The target was a bacterial DUF3037 domain-containing protein with the sequence: MPMPDSADQPRPQSHPYEYALIRVVPRVDREEFVNVGVILLCRTLHFLDLRLRVDEARLLALHPGVDLDQVRAHLALIPQVMAGAGPFAGLDRAERFRWVAAPHSTTVQASPIHSGLCQDPVTALEQIFNKMVG

Its binding site comprised a strand and neighbouring helices. The starting binder was a nanobody (VHH): EVQLVESGGGLVQPGGSLRLSCAASGGTSGLPFVGWFRQAPGKEREFVAAIAVDVGITAYADSVKGRFTISADNSKNTAYLQMNSLKPEDTAVYYCAKLGAYSGPDWGQGTLVTVSS

Predicted starting complex, target first:
């Protein structure tokens, strides 16, 4: 039974978050990838957001035969999840995060889920995005 | 803090075209993810189109695919919905919303599109 014990008092603005990196894996069997986005969930602030950037030159340098149309088609599921289109209607924020961050066996995959603390999840998302993707 | 304002609705005949705008105001950041939704009288709000602005990746409801085009202009913090080949069943109040960030969108008044002969 974990008992949260705040060591820093007062600390009313620290909020736990979870994030995953979104990856393009041009050849699934080689497990080589380029990070193309970050999705971040902050439950206590009712926050779920993501950022994407696809550097096609890096993808082609990694695998010249990559099918960029297929990559774009797989990535198009992400705005559908965020919008609640079709089968994604009725998902809450955590369910949408879980879907995007779940293991997939396609050219679009996710990293393991990581966690941290933030005061502002918008800032946390931008910082992780700039460091890991940009 | 970002408020989205819909405009561009009106009365149009079947087969006609309209372009809707979704402009951000009072906000801080751009429009990374934008969705268009619509609600006909007596029906639930339904998804129409979405765009991941930074990468230009789009998605559409089957009922509008091939007829509607979502786009964005980052320099104007504005998203657009070009609606061609309009049909009476497209009659609805159209809403745009930022997809993500804090708790769900504060739906505005929307912009009414009426397709009628």
């Amino acid at each position: 039974m974990p008992m949260p014990d705040s060591a820093d008092q007062p600390r009313p603005q620290s909020h736990p978050y979870e994030y995953a990196l979104i990856r393009v894996v041009p050849r699934v069997d080689r497990e080589e990838f380029v990070n193309v986005g970050v999705i971040l969930l902050c439950r206590t602030l009712h926050f779920l957001d993501l950022r994407l950037r696809v550097d096609e030159a890096r993808l082609l340098a990694l695998h010249p035969g990559v099918d960029l149309d297929q990559v774009r088609a797989h990535l198009a599921l992400i705005p559908q999840v965020m919008a609640g289109a079709g089968p994604f209607a009725g998902l809450d924020r955590a369910e949408r995060f879980r879907w995007v961050a779940a293991p997939h066996s396609t050219t679009v995959q996710a990293s393991p889920i990581h966690s941290g603390l933030c005061q502002d999840p918008v800032t946390a998302l931008e910082q992780i995005f700039n460091k890991m993707v940009g | 803090e970002v408020q989205l304002v819909e405009s561009g609705g009106g009365l149009v005949q079947p087969g006609g075209s309209l372009r809707l705008s979704c402009a951000a105001s009072g906000g801080t950041s751009g429009l990374p993810f934008v969705g268009w939704f619509r609600q006909a009288p007596g029906k639930e709000r339904e998804f129409v189109a979405a765009i991941a602005v930074d990468v230009g990746i789009t998605a559409y409801a089957d009922s509008v695919k091939g007829r509607f085009t979502i786009s964005a202009d980052n320099s104007k913090n504005t998203a657009y919905l070009q609606m061609n080949s309009l049909k009476p069943e497209d009659t609805a109040v159209y809403y745009c919303a930022k997809l993500g960030a804090y708790s769900g969108p504060d739906w505005g008044q929307g912009t009414l599109v009426t397709v009628s002969s």

Residues are numbered sequentially along each chain, not by an antibody scheme. All structures and effects came from computation, and none was measured. Each candidate was made from the best design so far, called the template.

The first candidate carried A101G in CDR3, where alanine made a backbone-to-backbone hydrogen bond with target L48. Relative to the starting design, the swap gave a better predicted binder. Glycine kept that bond and added one from its backbone to target D49, perhaps because losing the methyl group let the loop settle against the strand. A101G was carried forward.

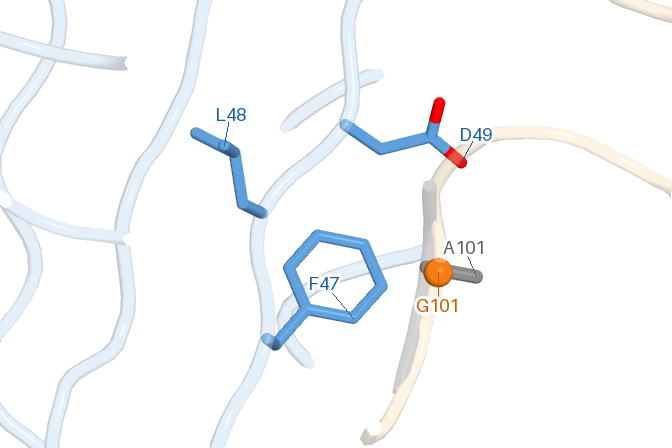
A101G beside target F47, L48 and D49, with the old side chain in gray, the new in orange and target residues in blue. Here and below, any dashes link polar atoms that lie close in one sampled model; the text counts only contacts that most of the models share.

L99S replaced a CDR3 leucine that rested against target A83. In silico, it looked like a large downgrade. Serine contacted and hydrogen-bonded to target D49, but binder F33, V55 and Y102 lost contacts with target L52, R72 and L45, respectively. The polar bond apparently could not replace leucine's nonpolar bulk, and the template kept L99.

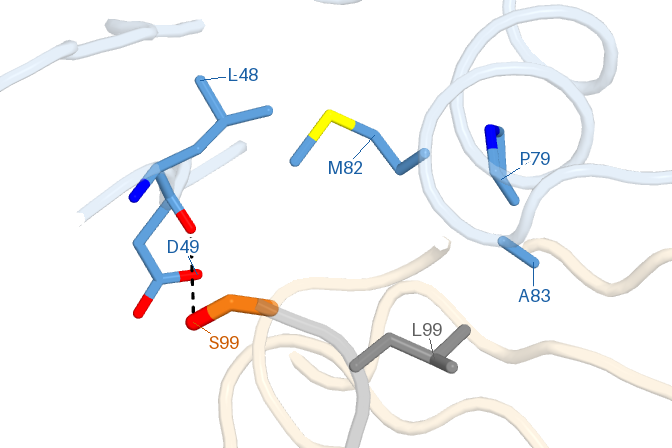
L99S with target L48, D49, P79, M82 and A83.

G56V altered a CDR2 glycine that only grazed target R72. With it in place, the binder was predicted to match the template. Valine likewise just brushed R72, suggesting a peripheral position, and the swap was not kept.

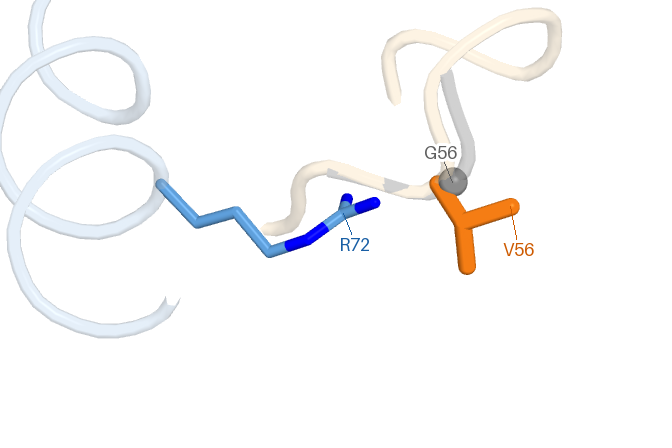
G56V near target R72.

L99E exchanged the leucine against target A83 for glutamate. Per the model, it probably lowered affinity sharply. The binder could not be placed reliably, leaving its contacts unknown, although a charge would plausibly be costly in a nonpolar spot. The template was unchanged.

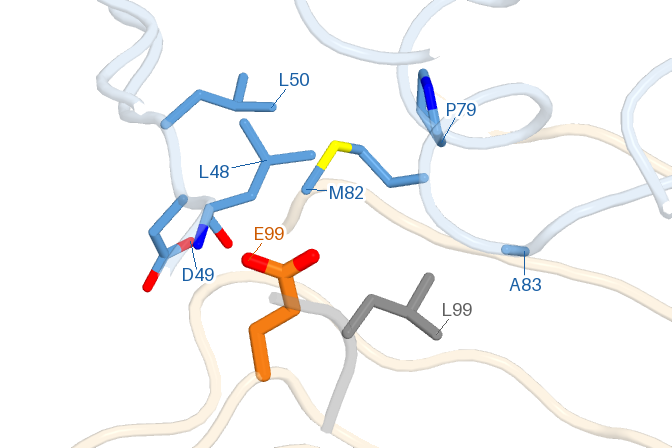
L99E laid onto the earlier design's pose, with target L48, D49, L50, P79, M82 and A83.

P32H changed a CDR1 proline that had no consistent contact with the target. Adding it was expected to tighten binding. Histidine lay against target R51, and neighbouring binder F33 gained contacts with target I78 and P79. The ring probably offered arginine a flat surface, while removing proline may have relaxed the loop. P32H joined the template.

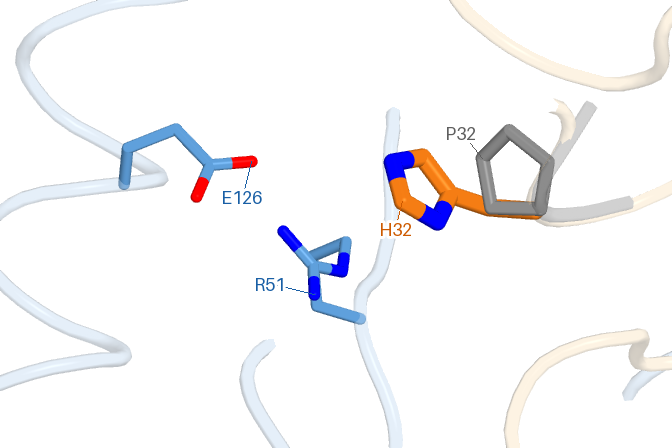
P32H with target R51 and E126.

I51D replaced a CDR2 isoleucine that scarcely reached target P79. On computed evidence, it seemed neutral for binding. Aspartate made no lasting contact, and binder F33 lost its contact with target I78. The position appeared to contribute little to the interface, and isoleucine stayed.

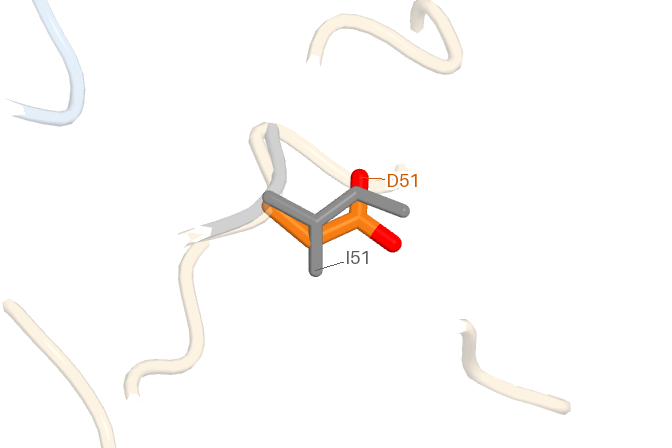
I51D, with no target residue close enough to be drawn.

Y102R removed a CDR3 tyrosine that nestled among target L45, F47, P121 and V122 and hydrogen-bonded to D120. Relative to the template, it gave a roughly equivalent predicted binder. Arginine retained only the L45 contact, so the contacts did not explain this tolerance. The template kept tyrosine.

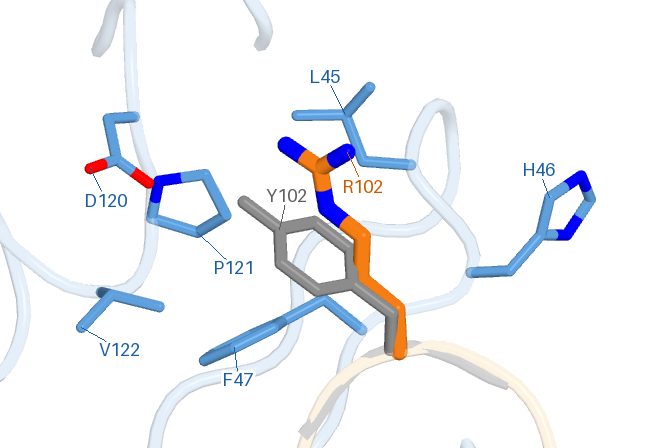
Y102R with target L45, H46, F47, D120, P121 and V122.

The next candidate paired S29G in CDR1 with D54E in CDR2. The serine had no stable target contact, while the aspartate formed a salt bridge with target R51. In silico, the pair looked like an upgrade. Binder G29 skimmed target V122, and E54 kept the salt bridge while also lying against R51. Binder H32 gained hydrogen bonds to target D49 and the L50 backbone, while G101 lost its bond to D49. Glutamate's longer reach may have helped, but neither swap was tested alone. Both were carried forward.

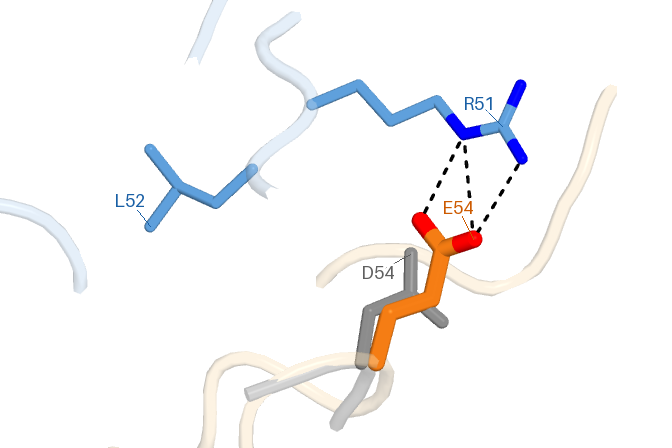
D54E with target R51 and L52.

G101K and Y102R together changed the glycine bonded to target L48 and the tyrosine seated between target F47 and P121. With both in place, the binder was predicted to fall far short of the template. Lysine made no steady contact, the arginine backbone bonded to target R93, and binder S103 lost its backbone bond with target H46. Because Y102R alone had been neutral on an earlier template, lysine or the combination probably disrupted the pairing with the strand. Neither was kept.

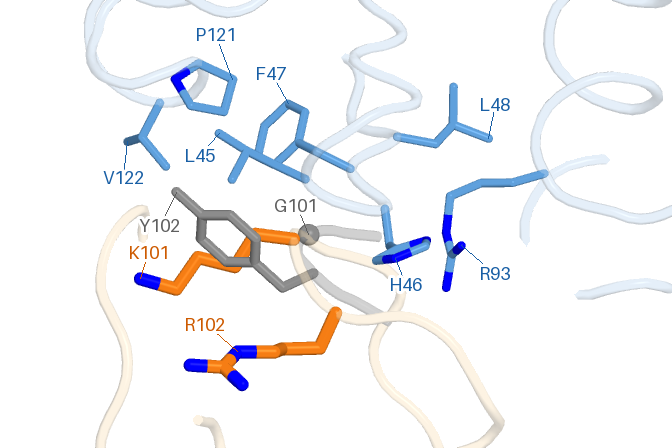
G101K and Y102R with target L45, H46, F47, L48, R93, P121 and V122.

A52L enlarged a CDR2 alanine that lightly touched target L52 and P79. Per the model, it probably reduced affinity. Leucine pressed against target L50, L52 and P79, but binder F33 lost target L52 and I78, and binder A50 lost P79. The larger side chain seemingly crowded its neighbours, and alanine was retained.

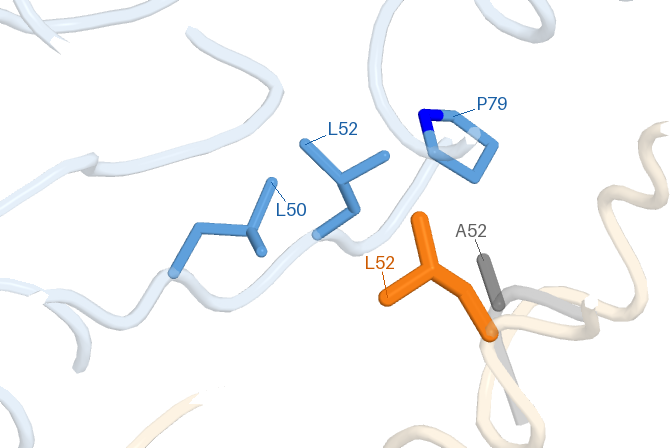
Binder A52L with target L50, L52 and P79.

G29S and E54S altered the glycine skimming target V122 and the glutamate paired with target R51. Adding them was expected to weaken binding. Binder S29 rested on V122 and S54 bonded to the backbone of target L52, but the salt bridge and the hydrogen bonds of binder H32 disappeared. Loss of the charge was a plausible cause, though it was not isolated. The pair was discarded.

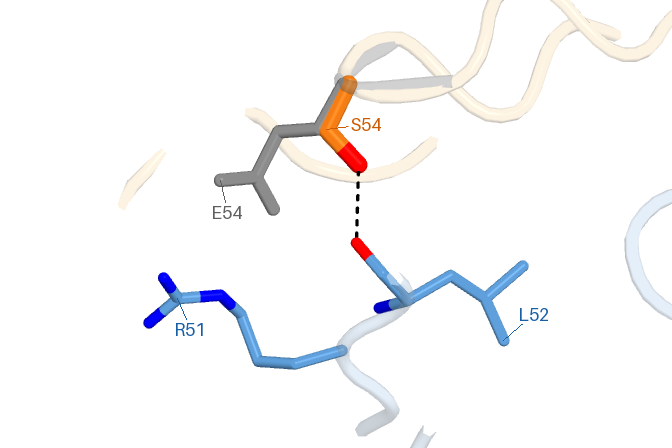
E54S with target R51 and L52.

L99M and G101Y replaced the leucine now touching target M82 and A83 and the glycine bonded to target L48. On computed evidence, they seemed to hurt binding badly. Methionine held only A83, tyrosine leaned on target F47, and the L48 bond shifted to binder G100. Binder H32 also lost its hydrogen bonds. Bulk at position 101 may have displaced the loop, although either swap could have contributed. Neither entered the template.

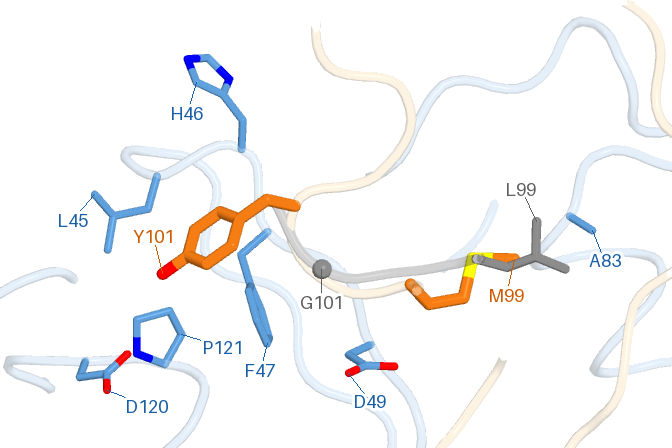
L99M and G101Y with target L45, H46, F47, D49, A83, D120 and P121.

G100A added a methyl group to a CDR3 glycine in marginal contact with target L48, D49 and M82. Relative to the template, predicted binding was about the same. Alanine settled against D49 and binder E54 gained a bond to the backbone of target L52, while binder H32 lost its bond to target L50 and F33 lost L52. Gains and losses possibly cancelled, and glycine stayed.

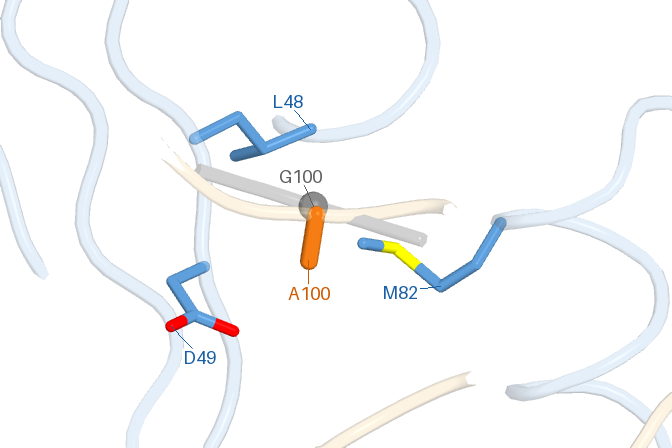
G100A with target L48, D49 and M82.

T28L and H32D both lay in CDR1. The threonine grazed target V122, while the histidine bonded to target D49 and L50 and lay against R51. In silico, the pair looked like a severe downgrade. Neither new residue held a steady contact, although salt bridges appeared from binder E54 to target R53 and from binder K98 to target D49. Losing the ring and placing an acid near D49 offered a likely explanation, but T28L could not be excluded. Both were dropped.

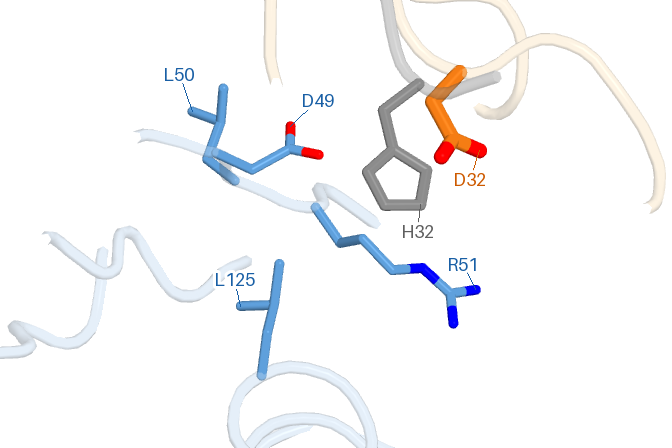
H32D with target D49, L50, R51 and L125.

H32Y and E54D changed that same histidine and the glutamate, both of which contacted target R51. With them in place, the binder was predicted to perform about as well as the template. Tyrosine lay against target D49 and R51 and hydrogen-bonded to E126, while aspartate kept the salt bridge. Another ring and acid could apparently fill similar roles. The template was left as it was.

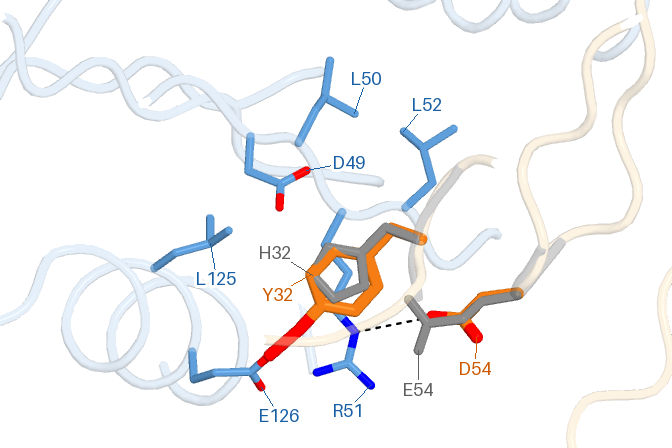
H32Y and E54D with target D49, L50, R51, L52, L125 and E126.

The best design carried S29G, P32H, D54E and A101G. It had a confidently modelled interface and was predicted to bind far better than the start. Its sequence was: EVQLVESGGGLVQPGGSLRLSCAASGGTGGLHFVGWFRQAPGKEREFVAAIAVEVGITAYADSVKGRFTISADNSKNTAYLQMNSLKPEDTAVYYCAKLGGYSGPDWGQGTLVTVSS

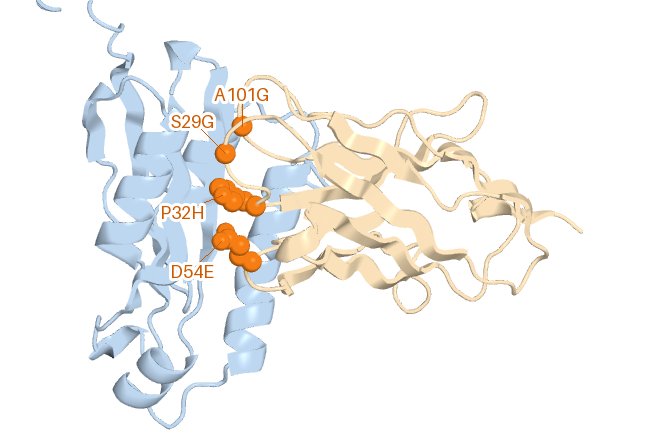
The final complex, with the target in pale blue, the binder in pale orange and the side chains that differ from the start as orange spheres.

Overall, the predictions favored a binder whose CDR3 backbone paired with target H46 and L48, with glycine at binder position 101 and leucine at 99 against target M82 and A83. Around target R51, they favored a ring at binder position 32 and an acid at 54. Binder F33, F37, F47, A50, V55, I57 and A59 provided largely nonpolar contacts along the helix and strand, although none was varied. Binder Y102 made broad contacts yet tolerated arginine as a lone swap, and the swaps at 51, 56 and 100 made little difference. The predictions disfavored serine or glutamate at binder position 99 and added bulk at 52. On the weaker evidence of paired swaps, they also disfavored large side chains at 101, an acid at 32 and loss of the acid at 54.